The target is the ChrR Cupin-like domain protein from Gammaproteobacteria.

Target sequence: MIIPFMKENIKWSKTPFSGVEFCWLSEKTENGRTAILKFDDHAELPLHNHPGWEQIYVLEGRLQINSEIYKTNDFALIEGKTDHSILALEPSKYITISQIEGVNIIE

Starting nanobody, numbered sequentially along the chain: EVQLVESGGGLVQAGGSLRLSCAASGSIKNPELMGWYRQAPGKQRVVVASILPEGLLIYSNSVKGRFTISRDNAKNTVYLQMNSLKPEDTAVYYCWLAINGDDDYWGQGTQVTVSS

A model of the two together, with the target as the first chain:
């Protein structure tokens, strides 16, 4: 069975973080869930962690994840409970596949 | 025009509990995101807890396990149950919500003061 999601059906949902929006591309399964994220210029997800893993594939732009810069076609695996932040150095988008199970903002 | 009204703040002793409520009034359709921020004296406003679409929860690590966010979609209301309060939780607490296709909406804030 193929469950399609066509790009014309993307509807951006806001997050608590200014300039960061997302859309779920799939339902939650035991194998994770897929979302696309977009960041306005210099939008940021602050330092946080989550219990589950996350895989990030950059579609466009430049994103700083902790101390490294990721560009189009770059990939990061973020293991569960790993502290990370994400800052867009220009307008950016990425796909994420994850089982994050909640988000803990680190003050 | 949408207005957010926070209630439930006040003065409480350390170890106590408060329940904040934020009700949306006016013409509002299915808020997508709801949450709570706080601003302690001399500090920036920071997220305390939020509910994303389909129930993903966000908490600040300083409140996780003590605070619980919930929502009642029928009443367009978000709640923050605050247990085991500490003096460090003293702040103005702001309700926030977003409606798809609209700007964000903020409440006027409610003071929470936790005495030792």
């Amino acid at each position: 069975m193929i469950i399609p999601f066509m790009k014309e059906n993307i509807k951006w949902s806001k997050t608590p973080f200014s300039g960061v929006e997302f859309c779920w591309l799939s339902e939650k399964t035991e194998n994770g869930r897929t979302a696309i994220l977009k960041f306005d210029d210099h939008a940021e997800l602050p330092l946080h962690n989550h219990p589950g893993w996350e895989q990030i594939y950059v579609l466009e732009g430049r994103l700083q994840i902790n101390s490294e810069i990721y560009k189009t076609n770059d990939f990061a695996l973020i293991e569960g409970k790993t502290d990370h932040s994400i800052l867009a150095l220009e307008p950016s988008k990425y796909i994420t596949i994850s089982q994050i199970e909640g988000v803990n903002i680190i003050e | 025009e949408v207005q957010l009204v926070e209630s439930g703040g006040g003065l409480v002793q350390a170890g106590g509990s408060l329940r904040l409520s934020c009700a949306a009034s006016g013409s509002i359709k299915n808020p997508e995101l709801m949450g709570w921020y706080r601003q302690a004296p001399g500090k920036q406003r920071v997220v305390v807890a939020s509910i994303l679409p389909e129930g993903l929860l966000i908490y600040s690590n300083s409140v996780k396990g003590r605070f619980t966010i919930s929502r009642d979609n029928a009443k367009n209301t978000v709640y923050l149950q605050m247990n085991s309060l500490k003096p460090e939780d003293t702040a103005v607490y702001y309700c926030w919500l977003a409606i798809n296709g609209d700007d964000d909406y903020w409440g006027q804030g409610t003071q929470v003061t936790v005495s030792s």

Every structure here is a computed model, and every binding outcome is a prediction drawn from those models rather than a measurement.

The first variant makes two swaps in the nanobody, p.Leu33Lys in CDR1 and p.Glu54Asp in CDR2. Binding-wise, it is predicted to be badly impaired relative to the starting design. Leu33 packs against the target's Lys14 and Thr15, while Glu54 forms a salt bridge with the target's Arg33. The variant cannot be placed on the target with confidence, so there are no new contacts to read. A lysine may be repelled by Lys14, and the shorter aspartate may struggle to reach Arg33, but the two effects can't be separated. The starting design remains the running best.

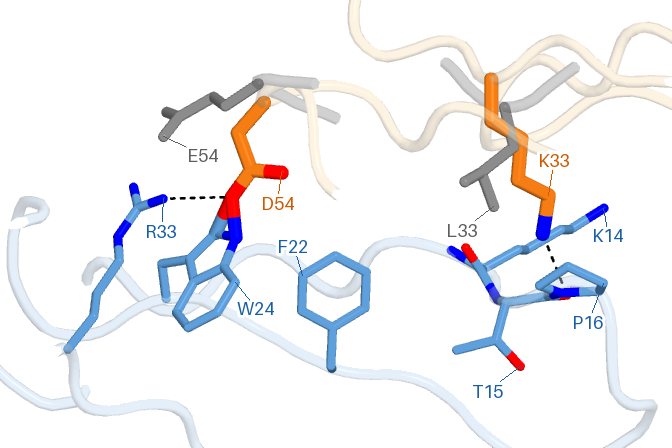
The p.Leu33Lys and p.Glu54Asp swaps near target Lys14, Thr15 and Arg33, with old side chains in gray, new ones in orange and target residues in blue. These views use one predicted model apiece and draw its polar contacts as dashes; only those that persist from model to model count as bonds in the text.

The p.Glu32Ile variant, in CDR1, looks like neither a better nor a worse binder than the running best in the models. Glu32 both hydrogen-bonds to the target's Ser13 and rests against it. Isoleucine keeps the packing but has no polar group to offer, which suggests the hydrogen bond is worth little in this design. Glu32 stays.

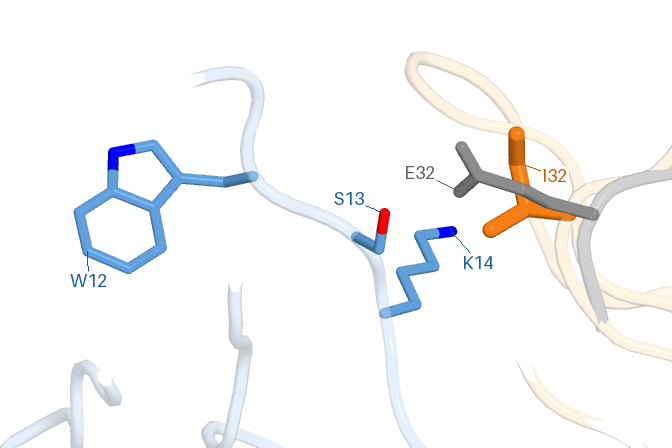
The p.Glu32Ile swap beside target Trp12, Ser13 and Lys14.

A variant with p.Leu56Phe in CDR2 and p.Asn100Asp in CDR3 is weighed against the running best, and its predicted binding is judged worse. The phenylalanine trades leucine's contacts with target Ile100 and Gly102 for a broader patch of Trp24, Glu101, Gly102 and Val103. Next door, however, the binder's Leu57 loses its backbone hydrogen bond to Val103. Binder position 100 only grazes the target with either side chain. The lost bond or the added charge could be responsible, and the pair is dropped.

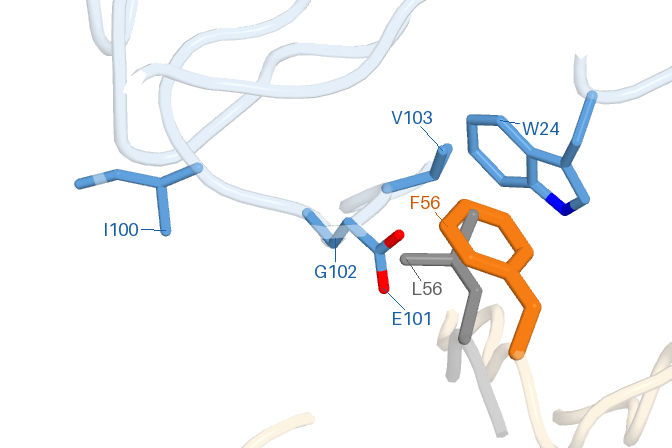
The p.Leu56Phe swap with target Trp24 and Ile100 through Val103.

Swapped into the running best, p.Ile58Thr and p.Tyr59Arg in CDR2 are expected to impair binding severely. Ile58 sits against the target's Pro16, Val103 and Ile105, and the backbone of Tyr59 pairs with Val103 and Ile105 as neighboring strands do in a sheet. With both replaced, no reliable binding arrangement emerges. Putting a smaller, polar threonine against that greasy surface is a plausible cost, though the arginine may contribute too. Neither is kept.

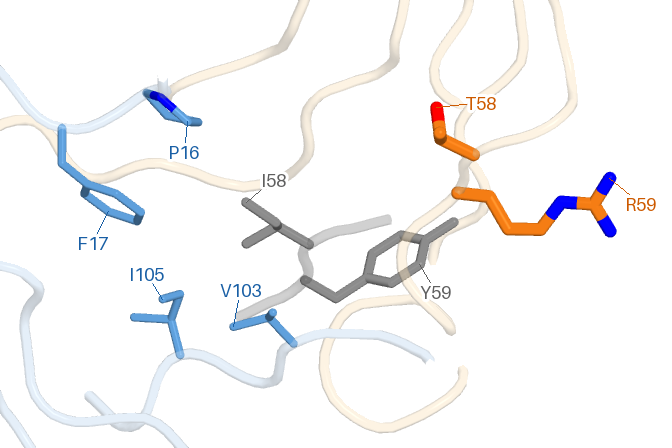
The p.Ile58Thr and p.Tyr59Arg variant laid onto the earlier design's pose, with target Pro16, Phe17, Val103 and Ile105.

The combination of p.Leu33Asn, p.Leu56Phe and CDR3's p.Asp102Asn, compared with the running best, is predicted to enhance affinity. Asn33 replaces leucine's packing with a hydrogen bond to the backbone of target Lys14, a job well suited to a small, neutral amide. Phe56 covers the same broad patch as before, and this time Leu57 keeps its backbone bond. Asn102 gives up the aspartate's backbone hydrogen bond to Lys14.

Elsewhere, the binder's Leu52 and Glu54 pick up contacts with target Trp24, and its Trp96 packs on target Thr15. No one swap can claim the gain, but phenylalanine at 56 is evidently compatible with an improvement. All three enter the running best.

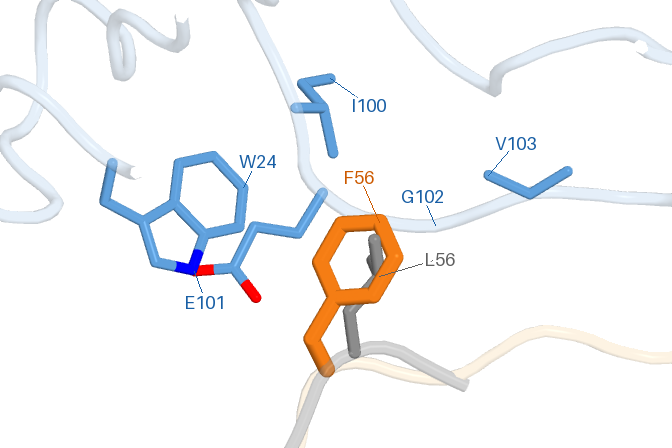
The p.Leu56Phe swap among target Trp24, Glu101, Gly102 and Val103.

Once p.Pro31Val, p.Glu54Gly and p.Ala98Val are made, one in each CDR, the modeled interaction is about as strong as in the running best. Position 31 has no lasting contact either way, and valine at 98 packs on target Lys14 as alanine does. Glycine gives up the glutamate's hydrogen bond to target Trp24 and its salt bridge to Arg33, while the backbone of the binder's Pro53 gains a bond to Trp24. Gains and losses may cancel, or the salt bridge may simply matter little. The running best is unchanged.

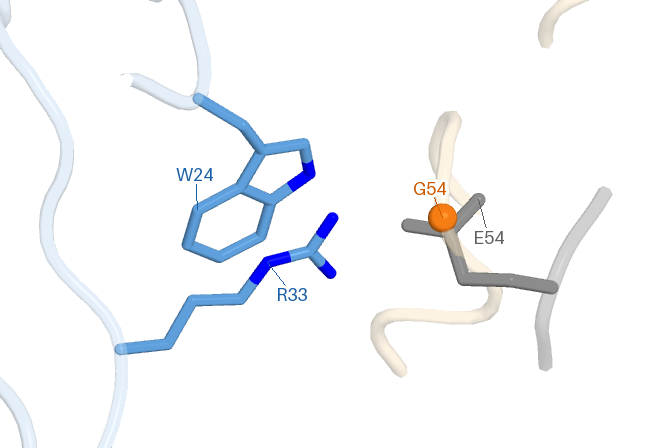
The p.Glu54Gly swap next to target Trp24 and Arg33.

Binding-wise, the variant pairing p.Pro53Ser with p.Glu54Gly in CDR2 is predicted to be improved. Pro53 has no steady contact in the running best, whereas Ser53 hydrogen-bonds to target Trp24 through both backbone and side chain. Gly54 again surrenders the glutamate's bonds to Trp24 and Arg33. Replacing a rigid proline and adding a glycine may let the loop settle where serine can take over the work on Trp24. Both swaps are carried forward.

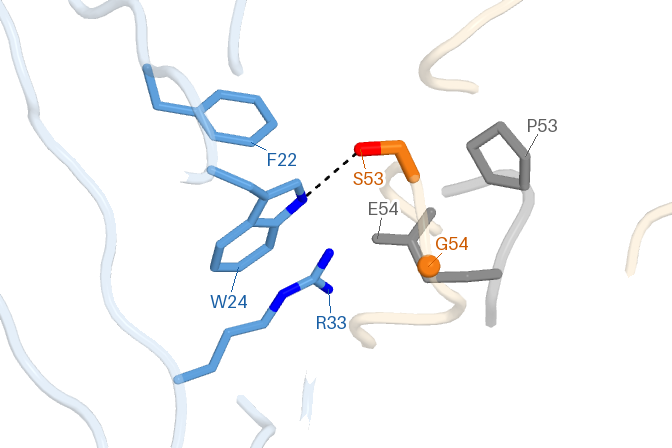
The p.Pro53Ser and p.Glu54Gly swaps near target Phe22, Trp24 and Arg33.

The p.Ile58Leu and p.Asn100Leu variant looks, by prediction, like a worse binder than the running best. Leu58 still touches target Val103 and Ile105 but shifts from Pro16 to Phe17. Leu100 packs on target Lys11 and Ser13, where the asparagine makes hardly any contact, so extra contact is no guarantee of a gain. Isoleucine branches closer to the backbone than leucine, which may suit both the strand and the surface it meets. The pair is set aside.

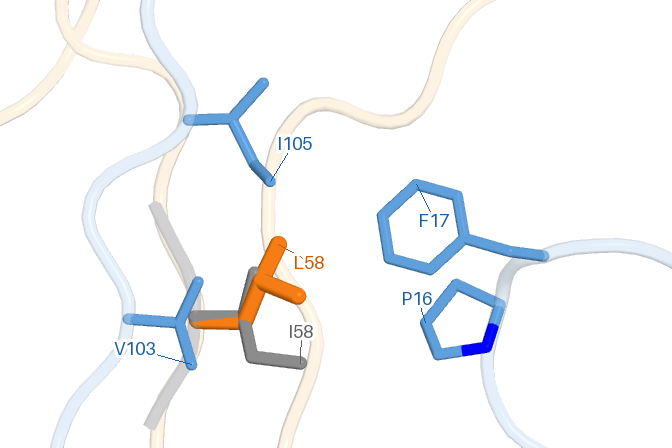
The p.Ile58Leu swap against target Pro16, Phe17, Val103 and Ile105.

A CDR2 variant with p.Leu57Asn and p.Tyr59Leu is set against the running best, and its computed binding comes out worse. Both positions keep their backbone hydrogen bonds, 57 to target Val103 and 59 to Val103 and Ile105. Farther off, the binder's Ser53 loses its side-chain bond to target Trp24, and its Asp104 stops packing on Lys14, although some packing is gained elsewhere. The original side chains may help shape the nanobody's own strand, and both stay.

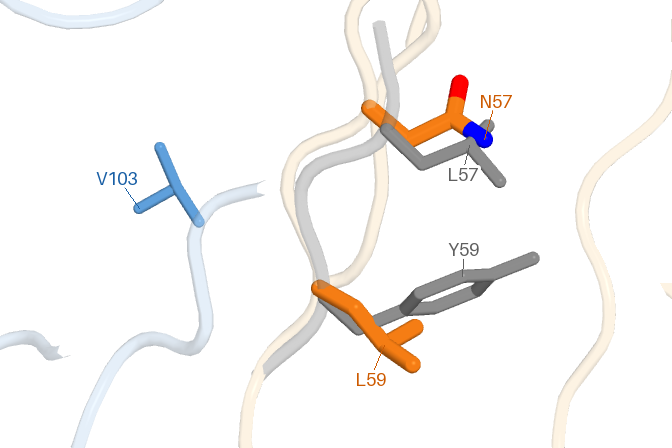
The p.Leu57Asn and p.Tyr59Leu swaps beside target Val103.

Swapped into the running best, p.Ile99Asp and p.Asp103Tyr in CDR3 boost predicted binding. Position 99 has no consistent contact before or after, and position 103 only brushes target Lys14 as either residue. The contacts don't explain the gain, though a change in the loop's preferred shape is one possibility. Both swaps join the running best.

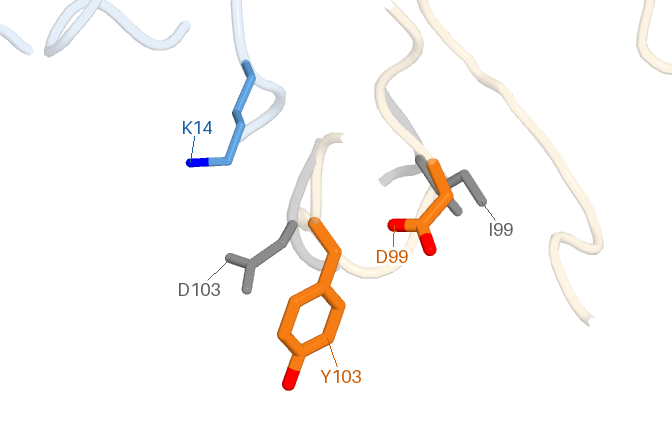
The p.Ile99Asp and p.Asp103Tyr swaps near target Lys14.

On its own, p.Ala98Val is predicted to enhance affinity compared with the running best. Ala98 now scarcely reaches target Lys14, and the larger valine packs against it. Around it, the binder's Gly101 gains a backbone hydrogen bond with Lys14, its Asp104 gains a salt bridge to that lysine, and its Asn33 gains a bond to target Ser13.

Lysine has a long hydrocarbon stem beneath its charged tip, and valine plausibly braces it for these polar partners. The same swap was part of a neutral trio earlier, so its value may depend on its surroundings. Here it earns the credit alone and is kept.

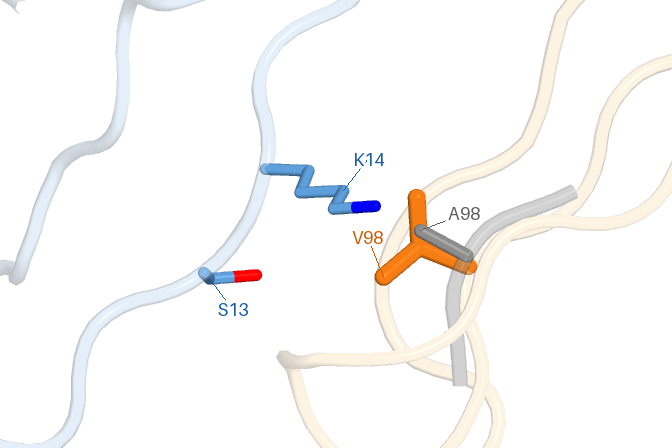
The p.Ala98Val swap beside target Ser13 and Lys14.

Once p.Asn33Asp, p.Leu52Val and p.Tyr59Glu are made, the modeled interaction is heavily undermined. Asp33 loses the asparagine's hydrogen bonds to target Ser13 and the Lys14 backbone. Aspartate has nearly the same shape but cannot donate a hydrogen bond, which may be the trouble. Val52 still packs on target Pro16 and Phe22, and Glu59 keeps the backbone pairing. The binder's Glu32 and Ser53 also lose hydrogen bonds, and a new salt bridge from its Arg38 to target Glu107 does not rescue the variant. All three swaps are discarded.

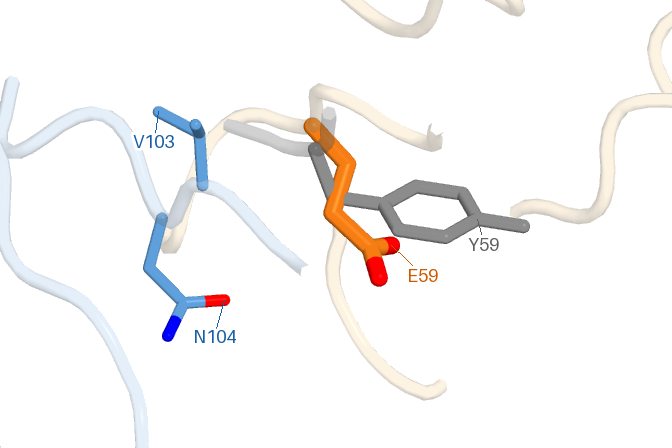
The p.Tyr59Glu swap next to target Val103 and Asn104.

Binding-wise, the CDR3 variant with p.Val98Leu and p.Asp104Leu is predicted to be sharply impaired. Both original residues pack on target Lys14, and Asp104 also pairs with its charge. The variant yields no trustworthy model of the complex. Leucine at 104 cannot form that salt bridge, and leucine at 98 may be too bulky, so either could upset the site. Val98 and Asp104 remain.

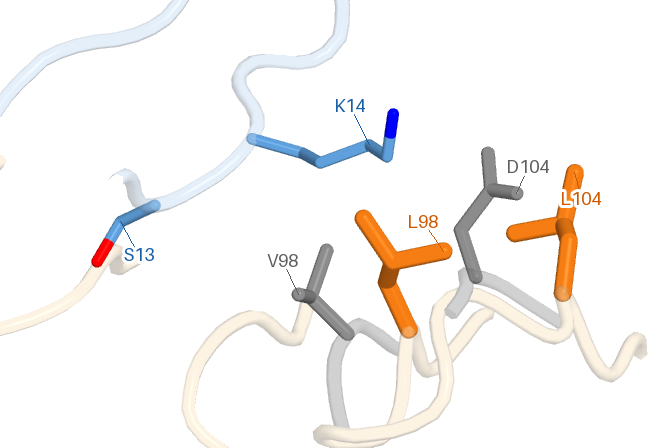
The p.Val98Leu and p.Asp104Leu swaps by target Ser13 and Lys14.

In the models, the p.Leu57Ser and p.Asn102Asp variant looks like a much worse binder than the running best. Ser57 keeps the backbone bond to target Val103, and position 102, back to its starting aspartate, still only skims target Trp12 and Lys14. Nothing in the contacts accounts for so large a drop. Neither swap is carried forward.

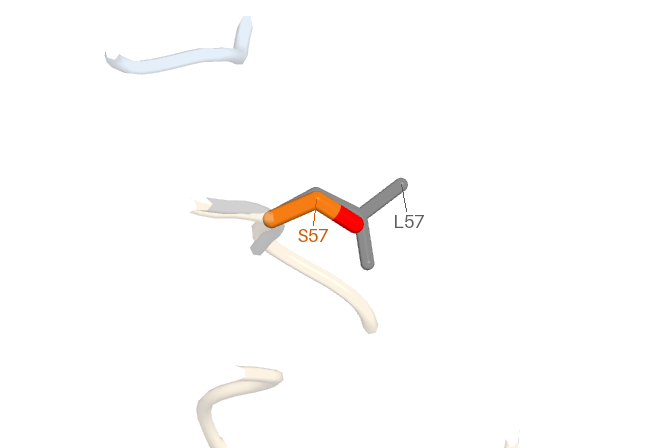
The p.Leu57Ser swap, with no target residue close enough to be drawn.

A variant with p.Ile58Ala and p.Tyr59His is compared with the running best, and its predicted binding is judged worse. Ile58 by now spans target Pro16, Phe17, Val103 and Ile105, whereas alanine reaches only Val103. His59 preserves the backbone pairing, and the binder's Phe56 slips off target Gly102. An underfilled hydrophobic patch is the likeliest explanation, though the histidine is not tested separately. The running best stands.

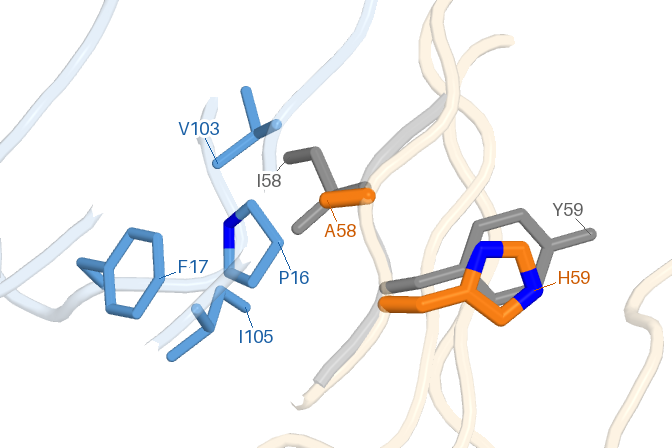
The p.Ile58Ala and p.Tyr59His swaps with target Pro16, Phe17, Val103 and Ile105.

Swapped into the running best, p.Ile58Thr and p.Tyr59Met are expected to impair binding. Threonine holds on to target Val103 and Ile105 but loses Pro16 and Phe17, while Met59 keeps the backbone bonds. Threonine branches as isoleucine does, so branching alone seems insufficient, and reach and greasiness probably matter too. This pair is also dropped.

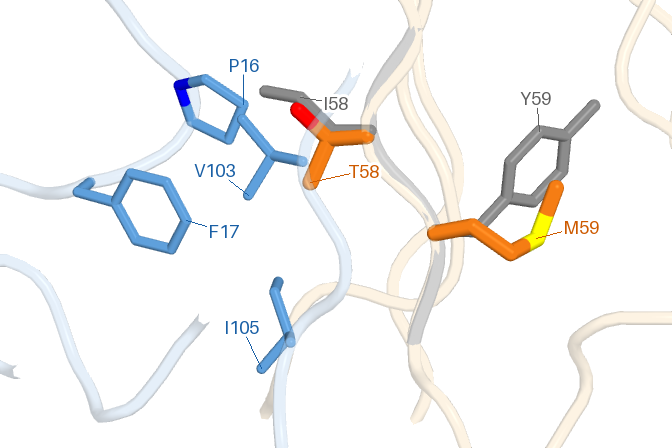
The p.Ile58Thr and p.Tyr59Met swaps facing target Pro16, Phe17, Val103 and Ile105.

Together, p.Ser53Gly and p.Leu57Gly are predicted to reduce affinity greatly compared with the running best. Gly53 loses serine's hydrogen bonds to target Trp24, while Gly57 retains the backbone bond to target Val103. With glycines already at binder positions 54 and 55, CDR2 may also become too floppy to hold its shape. Ser53 and Leu57 stay.

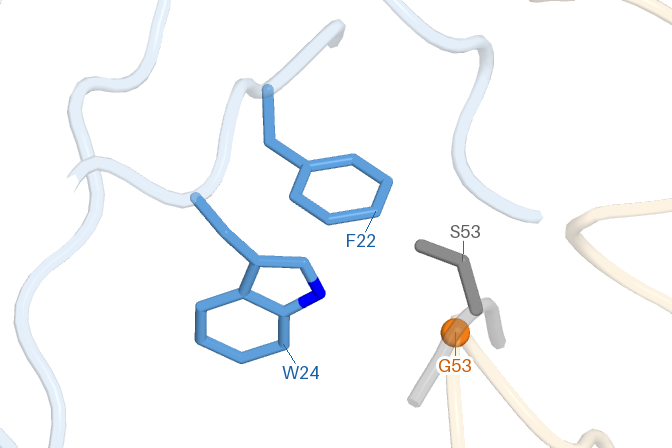
The p.Ser53Gly swap near target Phe22 and Trp24.

Once p.Asn33Glu and p.Phe56Tyr are made, the computed interaction is greatly weakened. Glu33 loses the hydrogen bonds to target Ser13 and Lys14, while Tyr56 packs on the same residues as phenylalanine. As in the Asp33 variant, the binder's Glu32 and Ser53 lose hydrogen bonds and its Val47 leaves target Ile105. That shared pattern points toward the acid at 33, without clearing the tyrosine. Neither swap is kept.

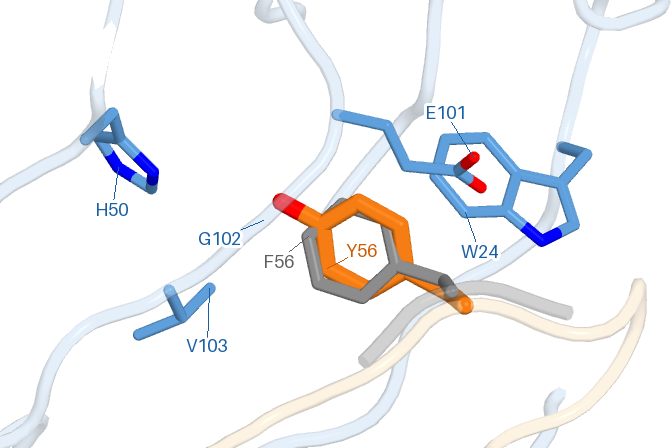
The p.Phe56Tyr swap among target Trp24, His50, Glu101, Gly102 and Val103.

The best design overall carries p.Leu33Asn, p.Pro53Ser, p.Glu54Gly, p.Leu56Phe, p.Ala98Val, p.Ile99Asp, p.Asp102Asn and p.Asp103Tyr. It is predicted to bind far better than the starting nanobody, and its interface is modeled with confidence.

Final sequence: EVQLVESGGGLVQAGGSLRLSCAASGSIKNPENMGWYRQAPGKQRVVVASILSGGFLIYSNSVKGRFTISRDNAKNTVYLQMNSLKPEDTAVYYCWLVDNGNYDYWGQGTQVTVSS

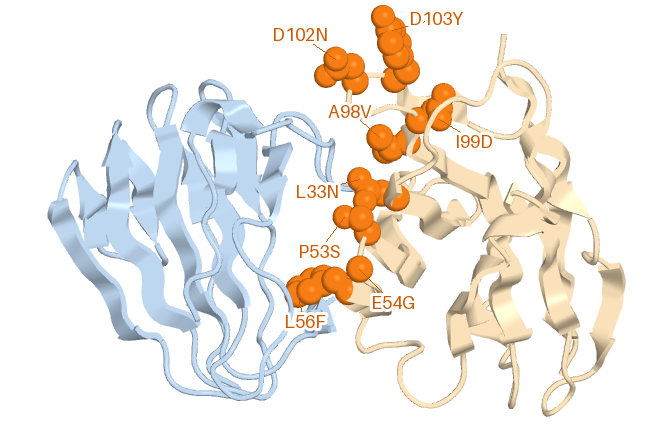
The whole final complex, with the target in pale blue, the binder in pale orange and side chains that differ from the start as orange spheres.

Along the target's Ser13 to Pro16 loop, the predictions favor a binder that surrounds Lys14. That means a compact hydrophobic residue like Val98 packed against it, an acid like Asp104 for its charge, and a neutral hydrogen-bond donor like Asn33 for its backbone, with the binder's Tyr37 and Trp96 meeting Pro16. At target Trp24, they favor a small polar Ser53 followed by glycine, with Phe56 packed alongside. The salt bridge to target Arg33 appears dispensable.

Along the target's Val103 to Glu107 stretch, the predictions favor backbone pairing through binder positions 57, 59 and 61, with Ser60 and Ser62 bonding to Glu107. Isoleucine at binder position 58 fills the hydrophobic patch between the target's Pro16 loop and that strand. The models disfavor variants with a charge at binder position 33, a smaller or differently branched residue at 58, or leucines at 98 and 104. They also disfavor every variant that replaces Leu57 or Tyr59, even when the backbone bonds survive. Those losses all come from combined swaps, so they warn against the combinations more firmly than against any single residue.